The target is a cysteine hydrolase from a Clostridiales bacterium, possibly a single domain of it: MPKTAMLVVDMQNALILEHPYDEKRLIKTISQMEKICRDKGIEVIFIRHEDNTLVPGENGFEIYSQVAPKNGEMIINKKYNSAFRKTGLHEYLKEQGVERLIITGMQTDFCVDATIKVAFELGYDVIVPRGGHTTFDNRYLSGEELYHYYSYEIWNHRYAQVMSVDHIEEIL

The starting binder is a nanobody: QVQLQESGGGLVQPGGSLRLSCAASGSTFSELAMGWYRQPPGKQREWVATINSNGFTIYADSVKGRFAISRDNAKNTVYLQMNDLKPEDTAVYYCNANPGSSSSWGQGTQVTVSS

In silico complex, binder last:
């Protein structure tokens, strides 16, 4: 079995409180995956984005309480879309022999997309839980359209395996 | 709740070294992920380094190779060894603990790198 880690990308209060597409399903899915991973001894790693509106020390920066890290879990801050860019995440994962990543969080078309594609190019097997990512409407597409487009037209069978939570639990 | 107190800041010349300490109380320190952040003058607080409960470390790119985070669980203390200091390292340095859904922060210690 490939050694696996779970990434929870940018599940920060300022973003969740703006009500992205299907945020209840997102929170439920991530909470379920966190529990499954923890019960199986799979590390859950949290990523937080820093920018002009996501500032350490402010409540909006903190991870949403219903998906929050447990004591001792690794939290990595980033300033770029990919969780790998200038963060030391790849070195951390390699040091532990991780070969497969379960990637969740937001935003589908920004940080999650960038992180999935970089993970693939670095040689990780990538799993994306159904309902495990979301985004907001933009001037071109709804959050719902973006969710389905990236999941099934861009990522699945190209960069990642998009899978139900139940199926992921069976293969872990 | 965990309470955090930083110490060890001061004035240092470029190329010098300084060691910051952060004493923790009010929780089981050995189970916590600990971090250092800094706030340069006129800028937002930014992440510097993290050490998880198992002792693995991760660094921001700007300090990698120059700074070392460590912990002493017997003393409930996390350290930041800062070497080859540069003027851009001038900031208030904050200790951070992340117990669950809410971060805990110290009051900060000033580091000034000036010729």
């Amino acid at each position: 079995m490939p050694k696996t880690a779970m990434l929870v990308v940018d599940m920060q209060n300022a973003l969740i409180l703006e009500h992205p597409y299907d945020e209840k399903r997102l929170i439920k899915t991530i909470s379920q995956m966190e529990k499954i991973c923890r019960d199986k001894g799979i590390e859950v790693i949290f990523i937080r984005h820093e920018d002009n509106t996501l500032v350490p020390g402010e409540n909006g920066f903190e991870i949403y309480s219903q998906v929050a890290p447990k004591n001792g879990e690794m939290i990595i801050n980033k300033k770029y879309n990919s969780a790998f860019r200038k963060t030391g995440l790849h070195e951390y994962l390699k040091e532990q022999g991780v070969e497969r990543l379960i990637i969740t969080g937001m935003q589908t078309d920004f940080c999650v997309d960038a992180t999935i594609k970089v993970a693939f190019e670095l040689g990780y097997d990538v799993i994306v839980p159904r309902g495990g990512h979301t985004t907001f409407d933009n001037r071109y597409l709804s959050g719902e359209e973006l969710y389905h487009y990236y999941s099934y037209e861009i990522w699945n069978h190209r960069y990642a395996q998009v899978m139900s939570v139940d199926h992921i639990e069976e293969i872990l | 709740q965990v309470q955090l107190q930083e110490s060890g800041g001061g004035l240092v010349q470029p190329g010098g070294s300084l060691r910051l300490s952060c004493a923790a109380s009010g929780s089981t320190f050995s189970e916590l992920a600990m971090g250092w952040y800094r706030q340069p003058p006129g800028k937002q607080r930014e992440w510097v380094a993290t050490i998880n409960s198992n002792g693995f470390t991760i660094y921001a790119d700007s300090v990698k190779g120059r700074f070392a985070i460590s912990r002493d669980n017997a003393k409930n203390t996390v350290y930041l060894q800062m070497n080859d200091l540069k003027p851009e390292d001038t900031a208030v340095y904050y200790c951070n603990a992340n117990p669950g859904s809410s971060s805990s922060w110290g009051q900060g210690t000033q580091v000034t790198v000036s010729s």

The site centers on the target's I75–N77 strand and neighboring R48, bordered by loops and a helix carrying Y92. The nanobody uses both its CDR loops and its framework to cover it. Numbering is sequential along each chain, without an antibody scheme. All structures and outcomes here come from computation, not measurement.

Is the variant with F56->R and N98->Q an improvement over the starting binder?

Result: Yes, a large predicted improvement. In CDR2, R56 still lies against the target's Y92 and Q96, though it loses phenylalanine's contact with E95. In CDR3, Q98 stays against the target's I75 and adds a hydrogen bond to R48, plausibly because glutamine reaches one carbon farther. The credit cannot be divided, and both swaps carry forward.

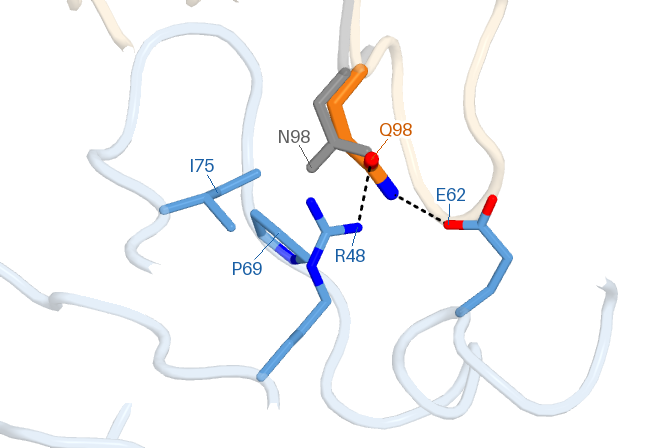
N98->Q near the target's R48, E62, P69 and I75, with the old side chain gray, the new one orange and target residues blue. Here and below, any dashes link polar atoms that lie close in one sampled model; some don't hold up in repeat predictions, and the text doesn't count them.

Are N54->K and Y59->K likely to reinforce the interaction?

Result: Yes, it is likely reinforced, and both CDR2 swaps stay. Binder position 54 has no lasting hold on the target before or after. K59 grazes the target's T87 and G88, where tyrosine grazed T87. These faint contacts do not explain the gain.

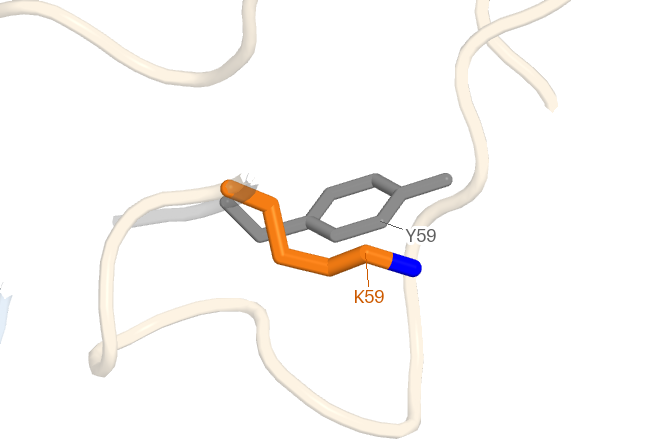
Y59->K, with no target residue close enough to be drawn.

True or false: a variant with E31->S and S101->R would outperform the best design so far.

Result: False, it is predicted to underperform badly. CDR1 position 31 keeps its backbone hydrogen bond to the target's G72. In CDR3, serine rested against the target's S65, but R101 finds no stable partner, and the binder's L32 loses the target's N71. Arginine may be too long here, though it is not tested alone.

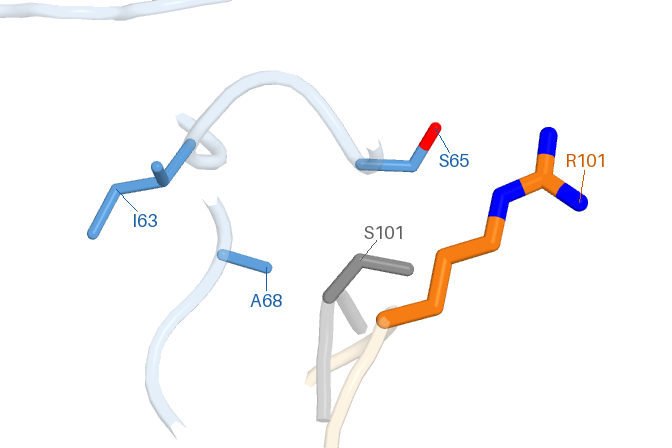
S101->R near the target's I63, S65 and A68.

What is the likely effect of R56->K with T57->V?

Result: Likely a loss in binding. In the best design so far, R56 also donates a hydrogen bond to the target's Q96. Lysine keeps the charge and the contact with Y92 and Q96, but not that bond. The binder's V57, like threonine, only skims the target's M74 and Y92, so losing arginine's broad donor group is a plausible cause.

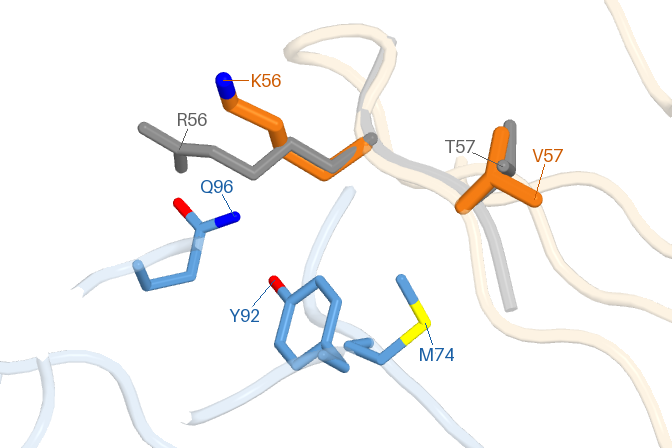
R56->K and T57->V near the target's M74, Y92 and Q96.

P99->E: keep or toss?

Result: Keep; predicted binding improves, and this becomes the best design so far. Both residues merely brush the target's N71, so direct contact offers no explanation. Removing proline's ring may let CDR3 settle more comfortably, or the added negative charge may help.

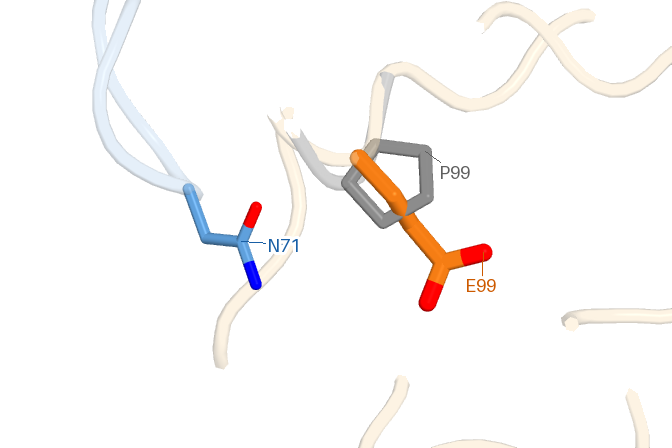
P99->E near the target's N71.

Is the E99->D variant better, worse or the same?

Result: About the same in prediction, so E99 stays. The shorter aspartate falls away from the target's N71. The binder's L32 and the backbone of its G100 also lose N71, while its S53 gains a hydrogen bond to that residue's backbone. Either acid seems acceptable.

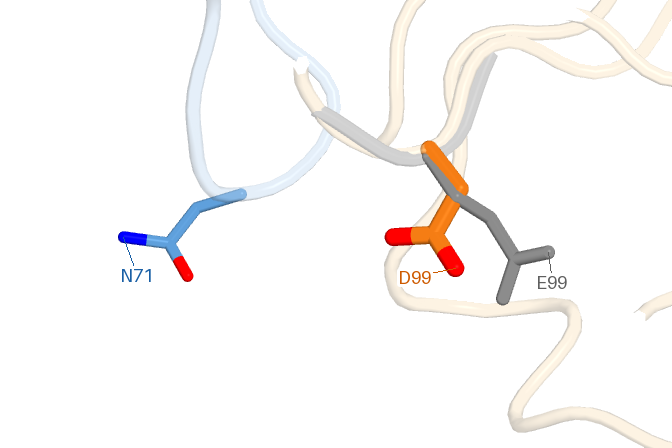
E99->D near the target's N71.

Does restoring the original residues with R56->F and Q98->N improve on the best design so far?

Result: No, it is a predicted step backward. The binder's F56 still meets the target's Y92 and Q96, and its N98 still meets I75, but the hydrogen bonds to Q96 and R48 vanish. Contact with these neighbors is apparently not all that the longer polar pair offers.

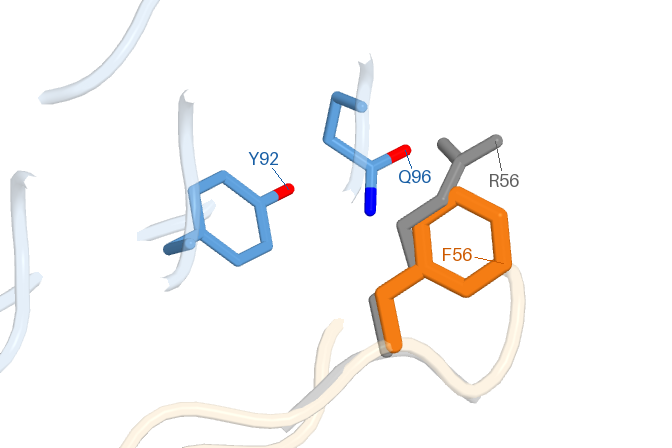
R56->F near the target's Y92 and Q96.

Are N52->R and S101->H likely to strengthen the interaction?

Result: No, it is likely to be severely undermined. In CDR2, N52 lies against the target's M74 and hydrogen-bonds to Y92. Arginine keeps M74 but trades that bond for a salt bridge with the target's E43, and the binder's R56 loses its bond to Q96. H101 stays against the target's S65. A new salt bridge does not guarantee a better design.

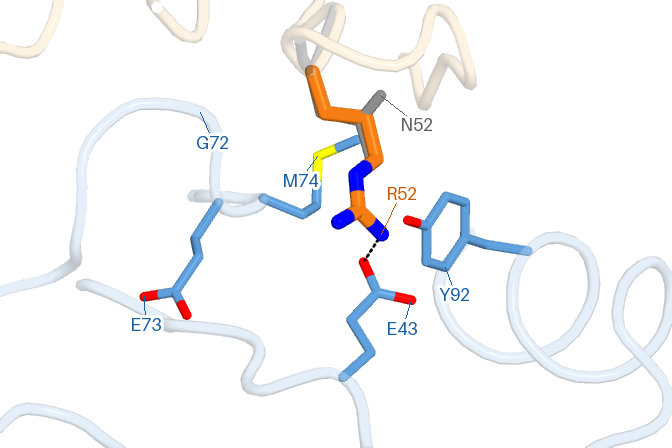
N52->R near the target's E43, M74 and Y92.

True or false: N52->E alone would beat the best design so far.

Result: False, it is predicted to fall far behind. Glutamate still touches the target's M74 but loses the hydrogen bond to Y92. This swap stands alone, so binder position 52 clearly matters in the model. Asparagine's short, neutral amide probably fits where a longer acid cannot, especially with the target's E43 nearby.

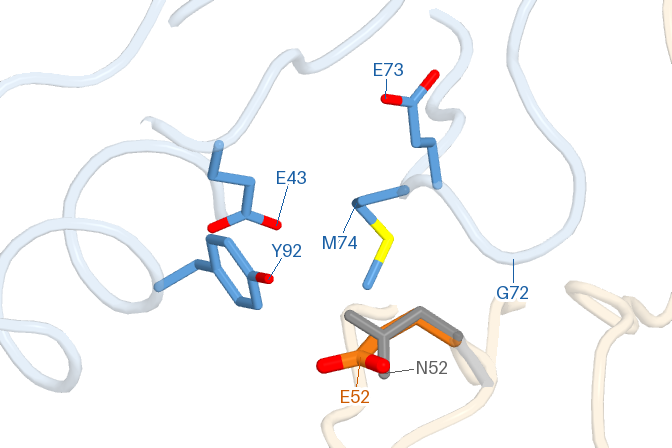
N52->E near the target's E43, E73, M74 and Y92.

What should we expect from L32->F with S101->N?

Result: A predicted loss in binding. In CDR1, leucine rested on the target's N71, whereas the bulkier phenylalanine only grazes G72. The binder's N101 preserves contact with the target's S65. The visible damage is in CDR1, but either swap could contribute.

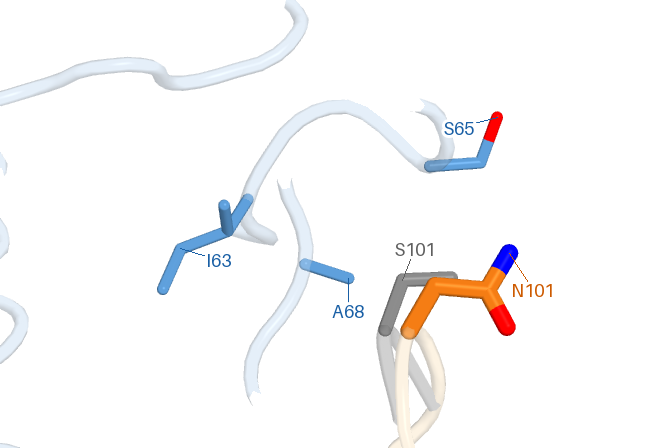
S101->N near the target's I63, S65 and A68.

S101->H with S103->R: keep or toss?

Result: Toss; predicted binding worsens sharply. The two CDR3 serines supplied contact with the target's S65 and a hydrogen bond to its E62. Arginine might seem a natural partner for that glutamate, but the variant cannot be placed reliably on the target, so its contacts cannot be read. Crowding is one possibility.

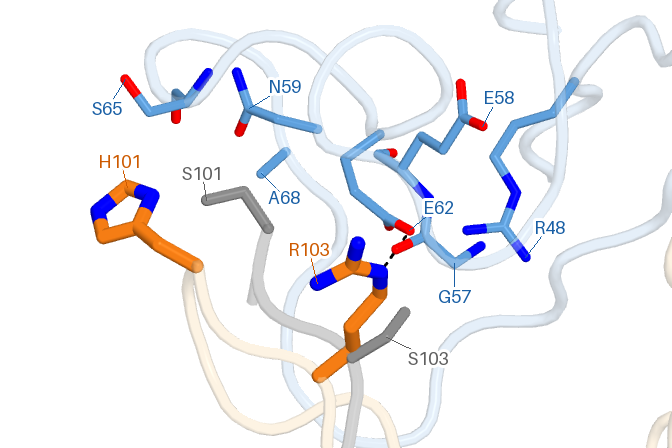
S103->R and S101->H near the target's R48, E62, S65 and A68.

Is the E31->N variant better, worse or the same?

Result: Essentially the same in prediction, and E31 stays. The binder holds the target's G72 through a backbone hydrogen bond, which survives the swap. That probably explains the tolerance here.

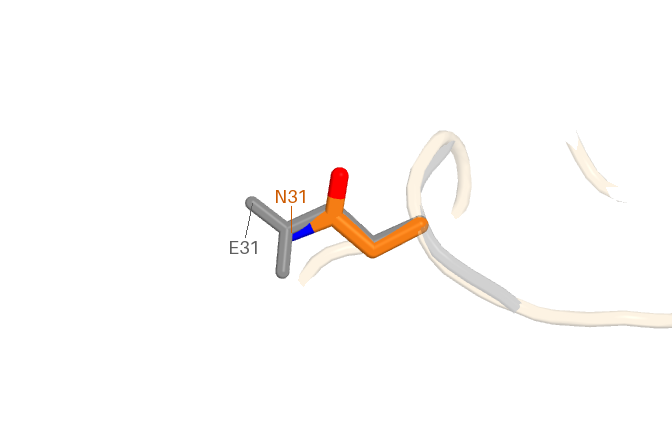
E31->N, with no target residue near enough to be drawn.

Is the variant with K59->Y and Q98->N an improvement?

Result: No, the prediction is a step down. Binder position 59 skims the target's T87 and G88 either way. N98 keeps the target's I75 but again lacks the bond to R48. Both designs that return to asparagine lose ground, which suggests it is too short, though each carries another swap.

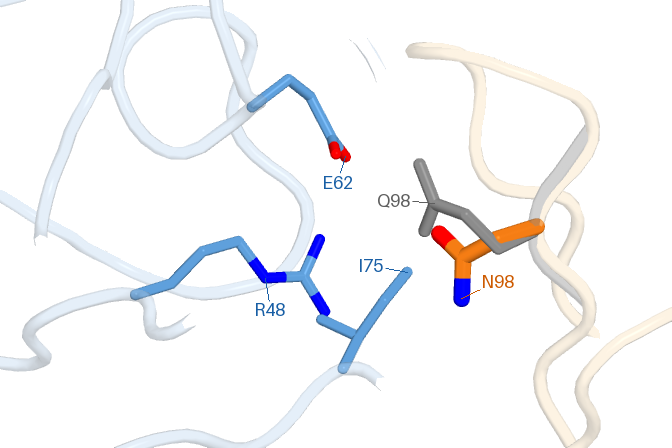
Q98->N near the target's R48, E62 and I75.

Will K59->F and S101->W reinforce the interaction?

Result: No, they likely undermine it. The binder's F59 has the same faint contact with the target's T87 and G88 as lysine, while W101 extends from the target's S65 to A68. Touching more surface brings no net benefit, and the contacts leave the loss unexplained.

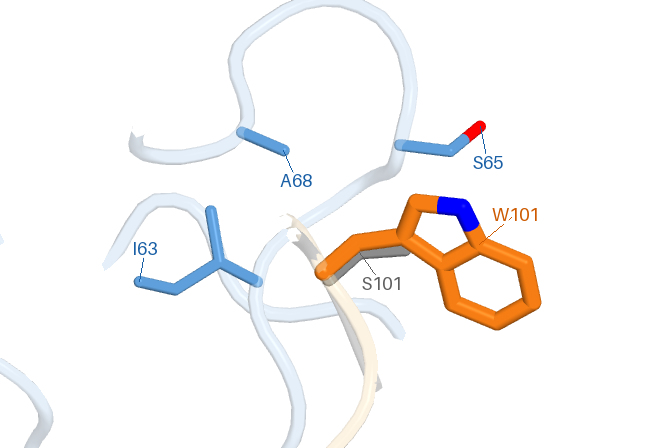
S101->W near the target's I63, S65 and A68.

True or false: the Q98->Y variant would outperform the best design so far.

Result: False, the two are predicted roughly to tie, so Q98 stays. Tyrosine gives up the hydrogen bond to the target's R48 but lies against P69 as well as I75. That bond is therefore dispensable in the model, perhaps because the ring's extra packing compensates.

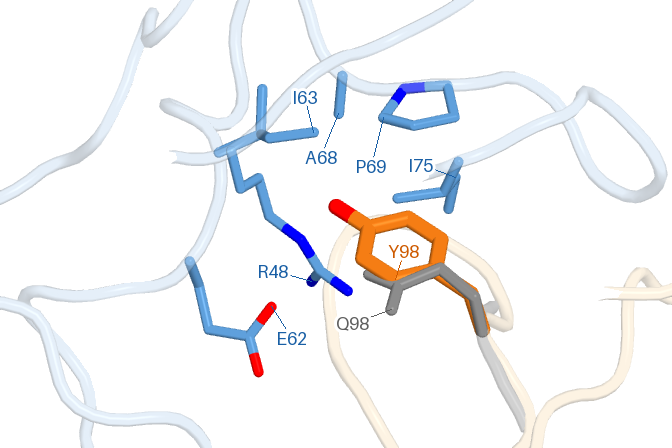
Q98->Y near the target's R48, P69 and I75.

What is the likely effect of N52->V with G100->R?

Result: Likely a large loss in binding. The binder's V52 touches the target's G72 and M74 but cannot hydrogen-bond to Y92 through its side chain. R100 retains glycine's backbone bond to the target's N71, yet brings a positive charge close to its K70. The binder's S53 loses its backbone bond and contact with G72. Its R56 gains a salt bridge to the target's E43 and a bond to Y92, evidently without making up the difference.

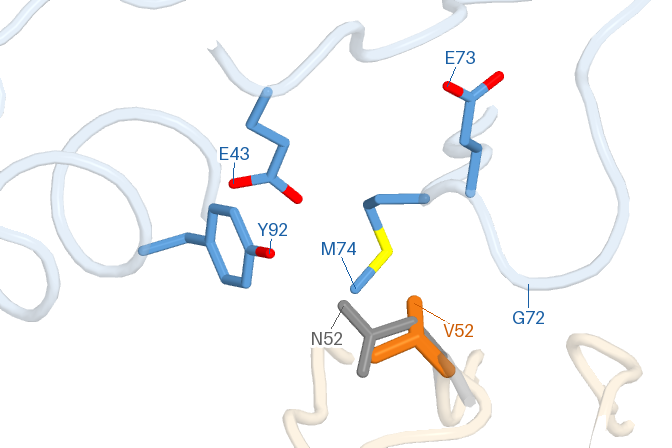
N52->V near the target's G72, M74 and Y92.

E99->P with S101->D: keep or toss?

Result: Toss; predicted binding worsens. D101 still meets the target's S65, but P99 slips away from N71, as do the binder's L32 and G100. Aspartate at 99 lost those same contacts without penalty, so they are an incomplete explanation. The decline agrees with the earlier gain from removing proline, although D101 may contribute.

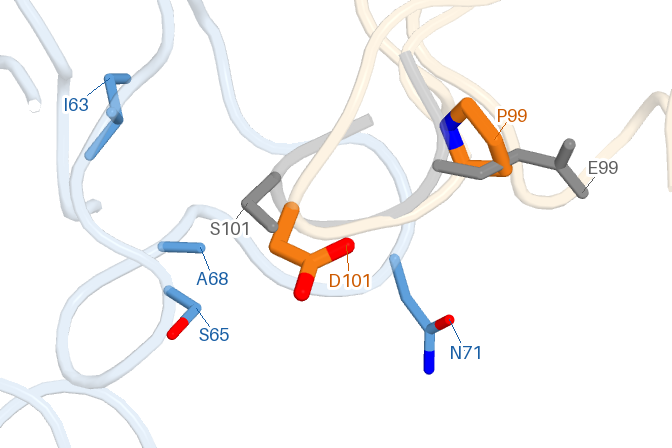
S101->D and E99->P near the target's I63, S65, A68 and N71.

The best design overall carries N54->K, F56->R, Y59->K, N98->Q and P99->E. It is predicted to bind far better than the start, with a confidently modelled interface.

Its sequence is: QVQLQESGGGLVQPGGSLRLSCAASGSTFSELAMGWYRQPPGKQREWVATINSKGRTIKADSVKGRFAISRDNAKNTVYLQMNDLKPEDTAVYYCNAQEGSSSSWGQGTQVTVSS

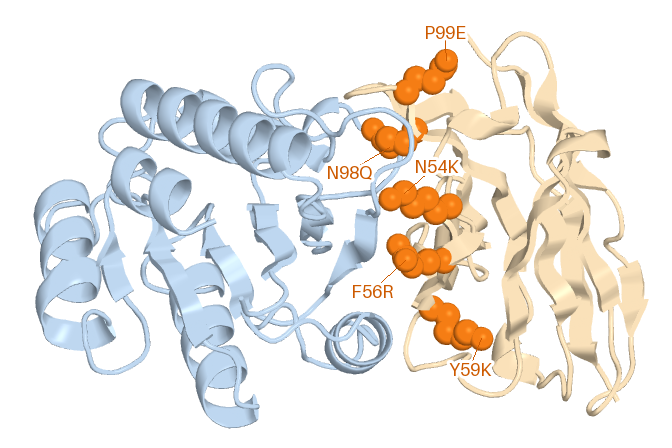
The final complex, with the target pale blue, the binder pale orange and side chains that differ from the start as orange spheres.

So what does this target want? The predictions favor a short, neutral amide at binder position 52, against the target's M74 and bonded to Y92. They favor arginine at 56, reaching the target's Y92 and Q96, together with a side chain at 98 long enough to bond to R48 or span I75 and P69. An acid is preferred to proline at 99. Lysines at 54 and 59 help as a pair for unclear reasons, while position 31 works through its backbone and tolerates asparagine.

Much of the modelled interface is never varied. The binder's Y37, W47, T50 and I58 cover the target's M74–N77 stretch, its R45 and W105 meet P56, and its E46 and K64 form salt bridges with K79 and E91.

Above all, the predictions argue against replacing the binder's N52. They also favor retaining its L32, G100, S101 and S103. Every variant that enlarges one of these fares worse, although always with a second swap that may share the blame.